# A nanobody against the P27 family phage terminase small subunit

Target, the P27 family phage terminase small subunit: MEEITKWADLKKSSSYKQKRGKIKNSLLRYLDANNAKKEPFTDMVEQYMTLWDTFNQLGIDIARRGVSVNGTHGLKKNDSVPEQQKTNKQMMSILAYLGMNPENLPPPEGDDDDDTI

Starting nanobody, numbered sequentially along its chain: QWQLVESGGGLVQAGGSLRLSCTASGRIFDVDYSGWYRQTAGNEREWVAFISSSGRTYYADSVKGRFTISRDNAKNTVYLQMNSLKPEDTAVYYCARGLDIGGGQLIPLYWGQGTPVTVSS

In silico complex, binder last:
């Protein structure tokens, strides 16, 4: 059984709930404006929101453990890294199917654009 | 219903300046970023500049030092000040607004119609 306290705490946080609601409502407004606020498109929005939760959960693990972890034969890649990339690809596929035109991230202006807080 | 209106494009001589404006018309909700993109004929749309909800600005290398993005929240308007224009800056310029979903991914929810900019030598 996974220790869900950290994820459960993030998921219940005011900032996470506000961001999640903002994303979902914006997607539903997009569907409504395109006369598409109906199945199967509303189900795809729910799918997207589930994937977004998974994306953030994997992000918590990567932030905690980093991109490399101890394995039997020395350092290996944290499995959450490739899984987060797959999750992101699925999210972008849903947006494209809904008729959105998602764009690549802007390039960083410097070497440490992450702006670690 | 929701609409971004771009203005300020046109013809200008190399070395000149233009200021593009992007004003939201109607109800625009839940945006975390505003940005400018441009597209030349036969090429993919490329990112030029964006400004986050916190006011951090980012620029493509090709325009850094020449272009400035800013916003006026009272007017619900985002600007692109373009100085020292070059012929290679000739493109259709699009504004966009949308969400920063984290992990460096942006969802453009609202697009302008595009405003053409031509820089002659």

All structures and binding effects here come from computation rather than experiment.

## CDR3 and CDR1

Nanobody I107, in CDR3, rests against target L95. If I107→L were made, would binding suffer?

No, predicted binding improves, and this mutant becomes the running best. Leucine lies against target M100 and P102 instead, while nanobody P108 loosens from target N101. Its branching probably fits this hydrophobic spot better.

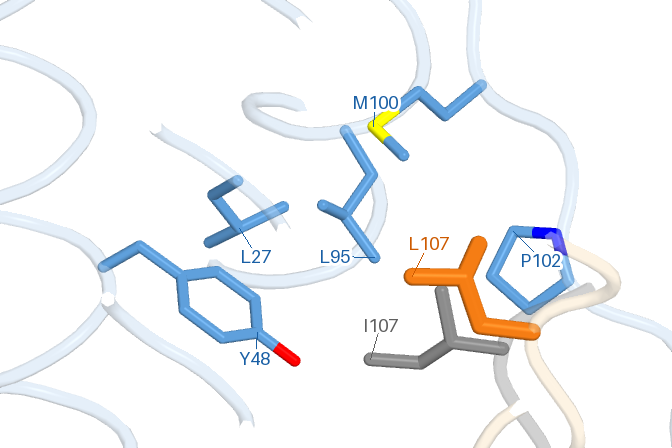
I107→L near target L95, M100 and P102, with the old side chain gray, the new one orange and target residues blue. Dashes in these pictures mark polar contacts in a single prediction; some don't hold up in repeat predictions, and the text doesn't count them.

Nanobody V31 grazes target K22, L99 touches target K22 and I23, and L106 meets target L105 while pairing backbones with target E103. Is the combined effect of V31→W, L99→W and L106→Y on affinity positive, negative, or null?

Negative, by prediction. W99 adds a hydrogen bond to target S26, Y106 keeps the old contacts, and W31 finds no steady partner. Despite new packing elsewhere, nanobody I101 loses its backbone hydrogen bond to target W52, so the larger rings may displace CDR3.

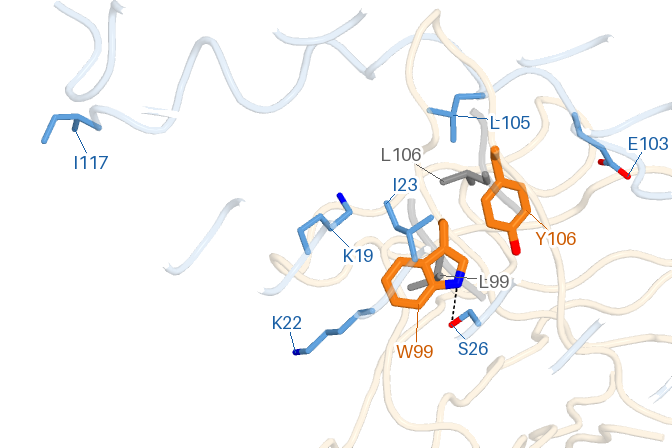
L99→W and L106→Y near target K22, I23, S26, E103 and L105.

Nanobody Y33 has no steady partner, L99 touches target K22 and I23, and L107 meets target M100 and P102. Does combining Y33→R, L99→K and L107→F improve binding?

No, predicted binding is far worse, and the mutant cannot be placed reliably. Lysine beside target K22 may be repelled, though any of these swaps could be responsible.

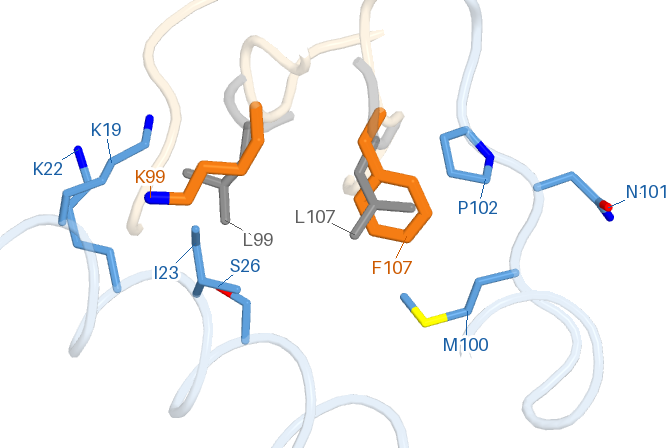
L107→F and L99→K, overlaid on the earlier pose, near target K22, I23, M100 and P102.

Nanobody D32 forms a salt bridge with target K19. In CDR3, G103 grazes target F55, G104 pairs backbones with target L105, and P108 brushes target N101 and P102. Judge the mutant with D32→R, G103→E, G104→L and P108→N: does binding drop?

Yes, it is predicted to drop sharply, with no dependable arrangement of the complex. Reversing the charge facing target K19 is one plausible cause.

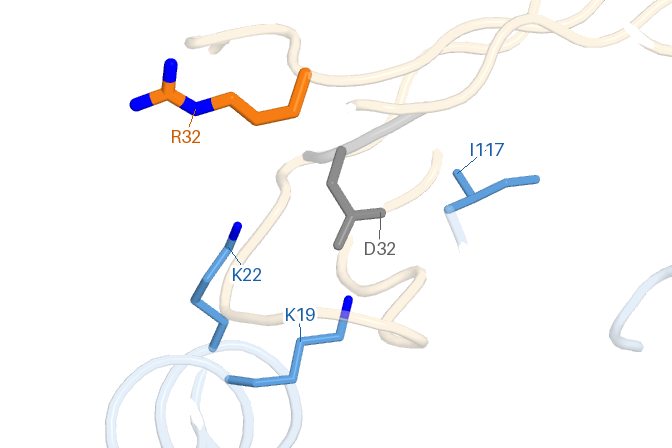
D32→R, overlaid on the earlier pose, near target K19 and K22.

## The target's helices and C-terminal loop

Nanobody D100, in CDR3, makes a backbone hydrogen bond to target K19. If the running best acquires D100→E, which direction would binding move?

Downward, the prediction says. The longer acid keeps that bond, so the contacts do not explain the loss.

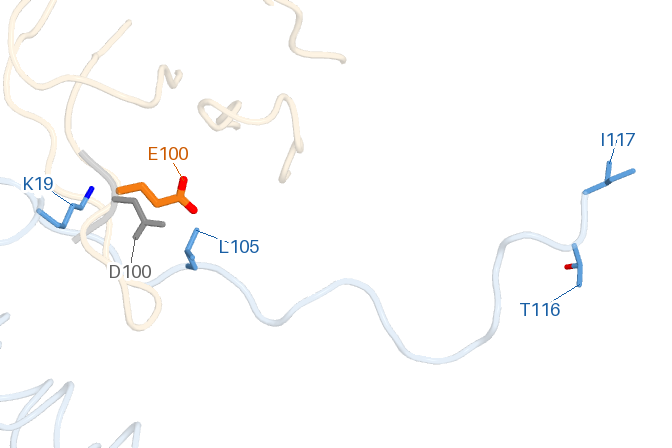
D100→E near target K19, T116 and I117.

Nanobody Q105 lies against target M92 and hydrogen-bonds to target N104. Would binding suffer with Q105→S?

Yes, it is expected to suffer. Serine keeps the hydrogen bond, and nanobody D30 gains a backbone bond to target S26, but the M92 contact disappears. Serine is probably too short to cover the methionine.

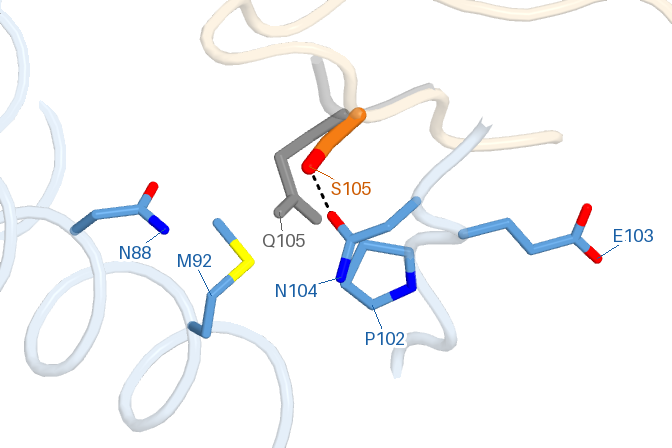
Q105→S near target N88, M92 and N104.

Nanobody G104 shares a backbone hydrogen bond with target L105. Is the effect of G104→R positive, negative, or null?

Strongly negative in the prediction, with no trustworthy placement. A long, charged side chain may be a poor match for this leucine- and proline-rich stretch of the target.

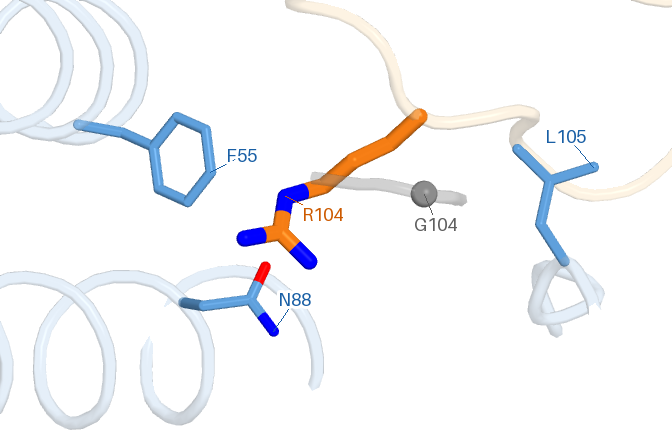
G104→R, overlaid on the earlier pose, near target F55, N88 and L105.

In CDR1, F29 now only brushes target R29. In CDR2, S54 has no steady partner and Y58 grazes target L105. Do F29→D, S54→H and Y58→K together improve binding?

No, they make predicted binding worse. D29 gains a salt bridge to target R29, H54 stays unengaged, and K58 merely skims target L105, P108, D112 and D114. Exposed charge pairs may not repay the loss of aromatic side chains.

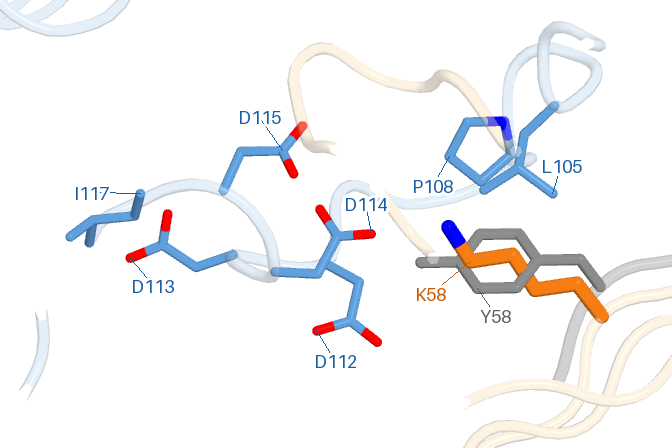
Y58→K near target L105, P108, D112 and D114.

In CDR3, L99 touches target K22 and I23, while I101 touches target I23 and P102 and makes a backbone bond to target W52. G102 grazes target F55, and G104 pairs backbones with target L105. Judge the mutant with L99→I, I101→L, G102→I and G104→Y: does binding drop?

No, predicted binding climbs, and this becomes the running best. I99 meets target I23 and S26, L101 keeps the old contacts, and I102 settles against target F55. Y104 retains the backbone bond and lies along target L105, P107 and P108. Replacing the glycines probably buries more nonpolar surface, though no swap can be credited alone.

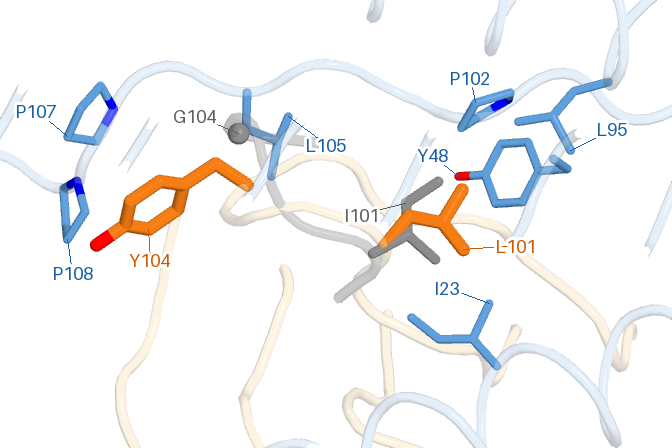
G104→Y and I101→L near target I23, P102, L105, P107 and P108.

Nanobody V31 now makes a backbone bond to target K22, I102 touches target F55, and Y104 covers target L105, P107 and P108. Suppose the running best acquires V31→A, I102→F and Y104→G: which way would binding move?

Steeply downward, as modelled. F102 reaches target W52, F55 and M91, but A31 only grazes target K22, neighboring CDR1 packing loosens, and G104 keeps just its backbone bond. Losing the tyrosine ring may outweigh whatever phenylalanine adds.

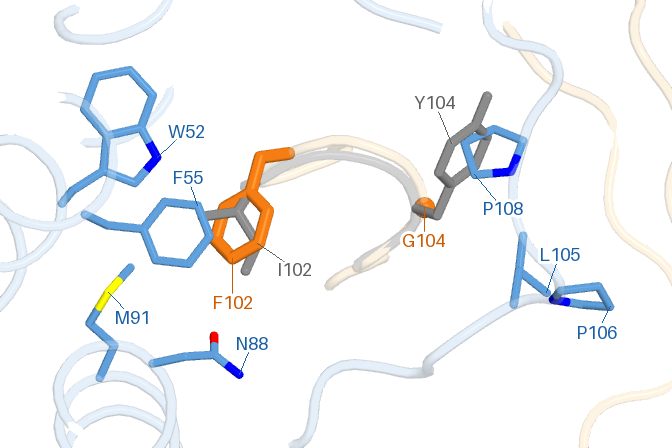
Y104→G and I102→F near target W52, F55, M91, L105 and P108.

## CDR2 and its neighboring loops

Nanobody S53, in CDR2, has no lasting contact with the target. If S53→T were made, would binding suffer?

No, it is predicted to hold about steady, and the swap is not kept. Threonine is equally unengaged, which likely explains this, although nanobody F29 slips off target R29.

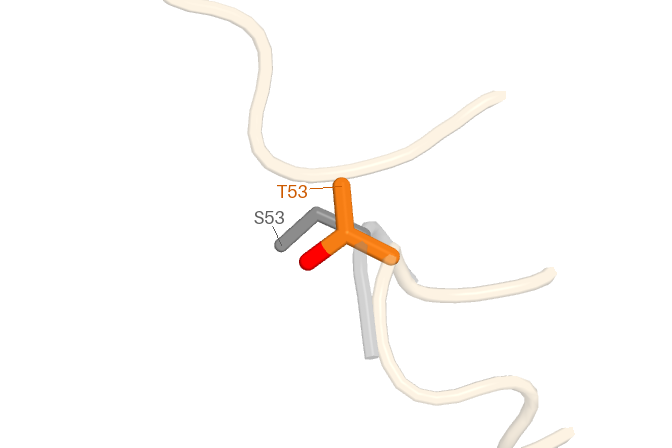
S53→T, with no target residue close enough to draw.

Nanobody Y33 and S53 lack steady partners, and D100 makes a backbone bond to target K19. Is the joint effect of Y33→F, S53→T and D100→Q positive, negative, or null?

Positive, by prediction, and all three enter the running best. Q100 keeps its bond, touches target I117 and hydrogen-bonds to the backbone of target D115 and I117. F33 grazes target I117, and T53 stays free. Nanobody S52 and S54 also gain bonds to that residue's backbone, while R56 loses a salt bridge to target D111 and L101 its bond to target W52. A neutral amide may suit the target's acidic tail better than aspartate or glutamate, though it is not tested alone.

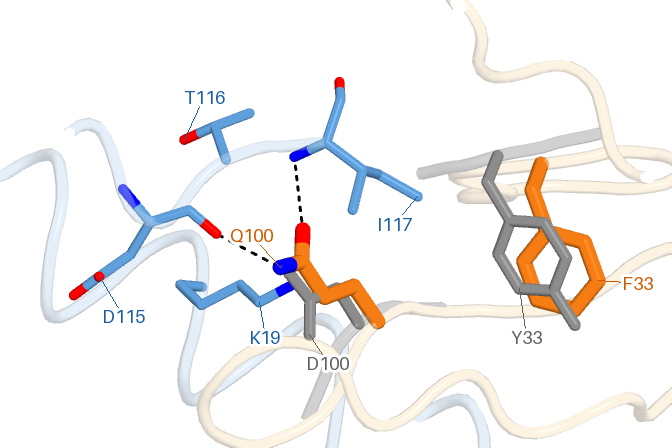
D100→Q and Y33→F near target K19, D115 and I117.

Nanobody D30 touches target K22 and forms a salt bridge with target R29. Q105 bonds to target N88 and touches target M92, while L106 pairs backbones with target E103 and meets target L105 and I117. Does combining D30→E, Q105→Y and L106→D improve binding?

No, computed binding is much worse, and no reliable complex emerges. Putting an acid against nonpolar side chains near an acidic tail is one likely cost.

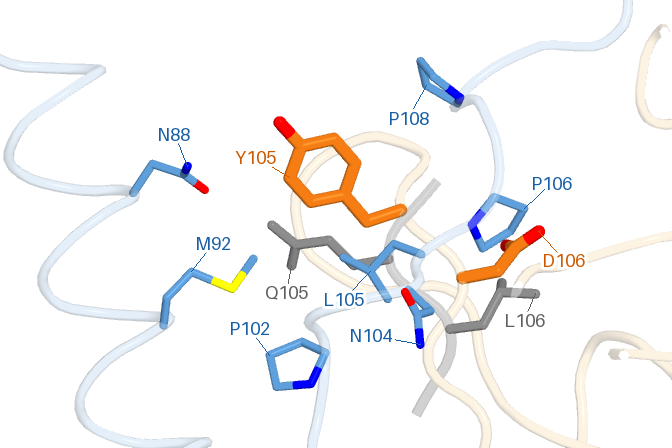
Q105→Y and L106→D near target N88, M92 and L105.

Nanobody D30 engages target K22 and R29, V31 grazes target K22, S54 bonds to target I117, and Q105 meets target N88 and M92. Judge the mutant with D30→Y, V31→Q, S54→F and Q105→M: does binding drop?

Yes, predicted binding falls a long way, leaving the pose uncertain. Removing a salt bridge and side-chain hydrogen bonds together may be the cause.

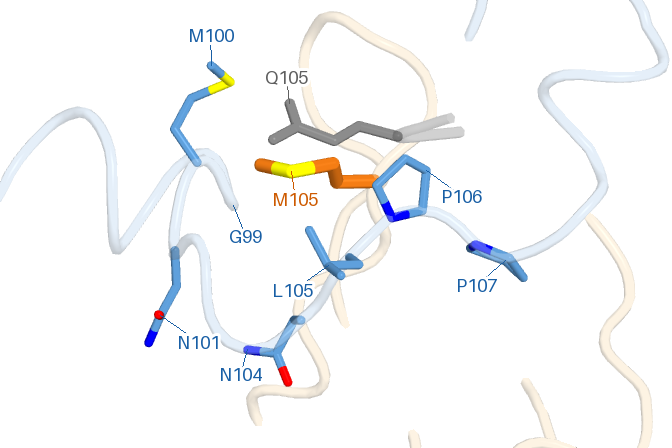
Q105→M near target M100, N101, N104 and L105.

Nanobody D32, in CDR1, forms salt bridges with target K19 and K22. If the running best acquires D32→Y, where would binding go?

Far downward, the prediction says, with no settled placement. Tyrosine cannot balance the lysines' charge, which suggests that the acid anchors this loop.

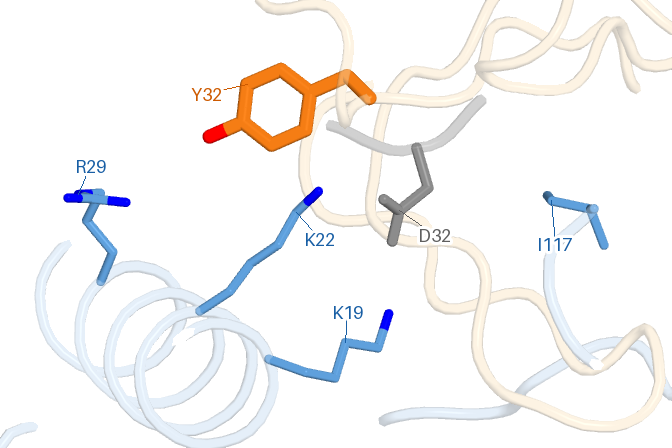
D32→Y, overlaid on the earlier pose, near target K19 and K22.

Nanobody S52 touches and bonds to target I117, R56 rests on target P108, and L106 engages target E103, L105 and I117. Would binding suffer with S52→F, R56→Y and L106→H?

Yes, severely, as modelled. F52 shifts to target L105, Y56 has no steady partner, and H106 keeps target E103 and L105 but loses I117. Nanobody S54 and Q100 also lose their bonds to the target's tail, whose release probably explains the decline.

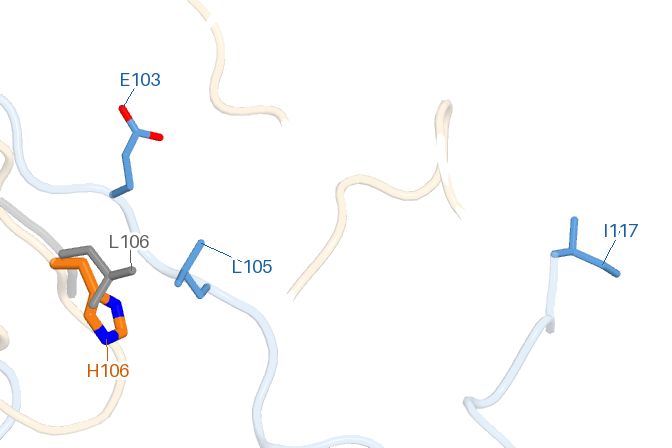
L106→H near target E103, L105 and I117.

## The nonpolar contacts around CDR3

Nanobody D30 engages target K22 and R29, F33 grazes target I117, and I99 touches target I23 and S26. Y104 lies against target L105, P107, P108, D115 and I117 and bonds to the backbone of target D114. Is the effect of D30→P, F33→N, I99→F and Y104→D positive, negative, or null?

Heavily negative, by prediction, and the new contacts cannot be trusted. Among several possible causes, D104 trades a broad ring for a charge that the acidic tail should repel.

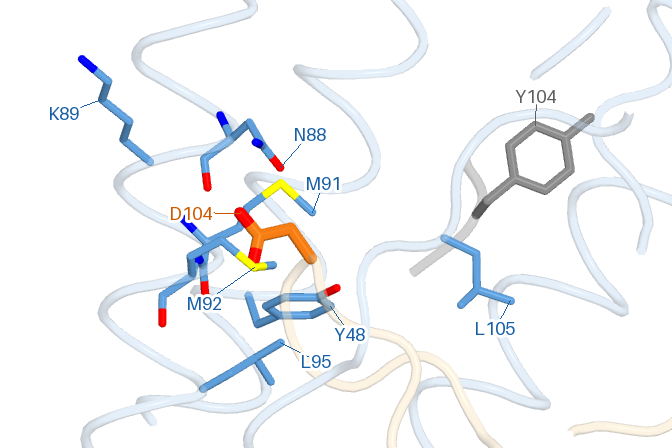
Y104→D, overlaid on the earlier pose, near target N88, M91, M92 and L105.

Nanobody L107 sits against target M100 and P102. Does L107→I improve binding?

No, predicted binding becomes far worse. Isoleucine keeps both partners, but nanobody L101 moves from target P102 to L95. Branching next to the backbone may disturb neighboring packing, consistent with the earlier preference for leucine here.

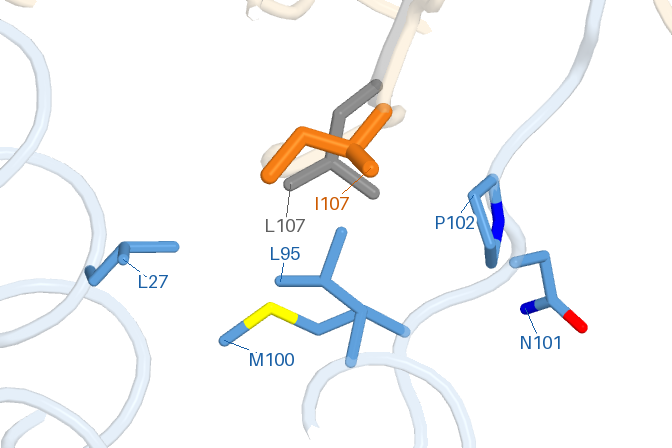
L107→I near target L95, M100 and P102.

Nanobody L101 lies between target I23 and P102. Judge the L101→F mutant: does binding drop?

Yes, it is expected to drop greatly, and no convincing pose remains. This space accepts isoleucine or leucine but is probably too tight for a rigid ring.

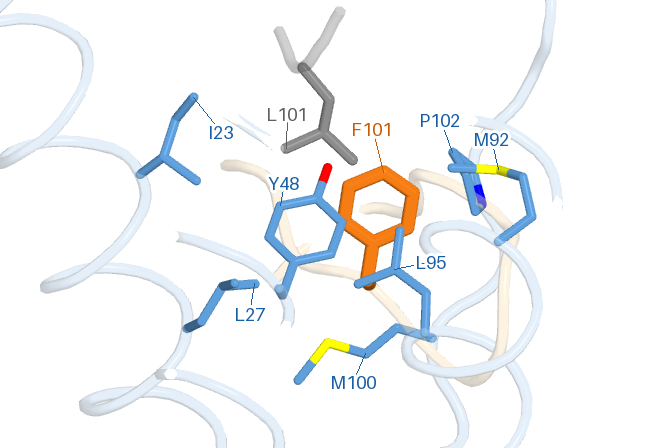
L101→F, overlaid on the earlier pose, near target I23, Y48, L95 and P102.

## The whole interface

The overall best design carries Y33→F, S53→T, L99→I, D100→Q, I101→L, G102→I, G104→Y and I107→L. It is predicted to bind far better than the starting nanobody, with a confidently modelled interface.

Its sequence: QWQLVESGGGLVQAGGSLRLSCTASGRIFDVDFSGWYRQTAGNEREWVAFISTSGRTYYADSVKGRFTISRDNAKNTVYLQMNSLKPEDTAVYYCARGIQLIGYQLLPLYWGQGTPVTVSS

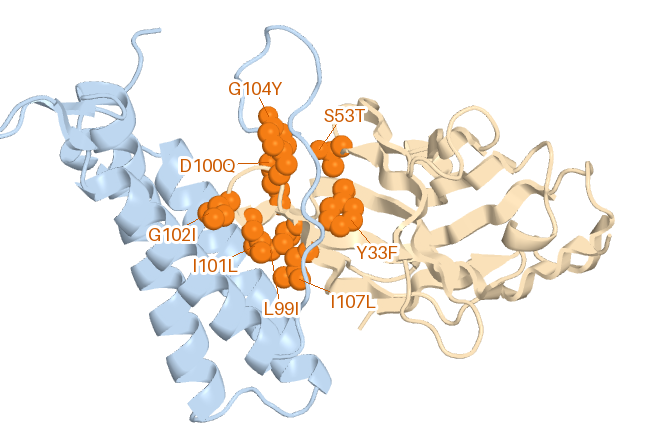
The final complex, with the target pale blue, the nanobody pale orange and side chains that differ from the start as orange spheres.

The predictions favor a CDR3 with closely fitted aliphatic side chains: I99 and L101 against target I23, I102 against target W52, F55 and M91, and L107 against target M100 and P102. Shape matters, with leucine preferred to isoleucine at 107 and to phenylalanine at 101.

Along the target's C-terminal loop, they favor nanobody Y104 and L106, which combine backbone pairing with nonpolar packing, supported by Y37, W47, F50 and Y58. Neutral hydrogen-bond donors at nanobody S52, S54 and Q100 hold the tail's backbone, although the evidence for these comes from combined swaps. Nanobody Q105 supplies the reach to meet target N88 and M92.

Against target K19, K22 and R29, they favor acids in CDR1, most clearly D32 and probably D30. They weigh against removing those acids, placing charges at nanobody 99, 104 or 106, putting an acid at 100, shortening 105, or crowding the tail-binding serines' positions with aromatic rings.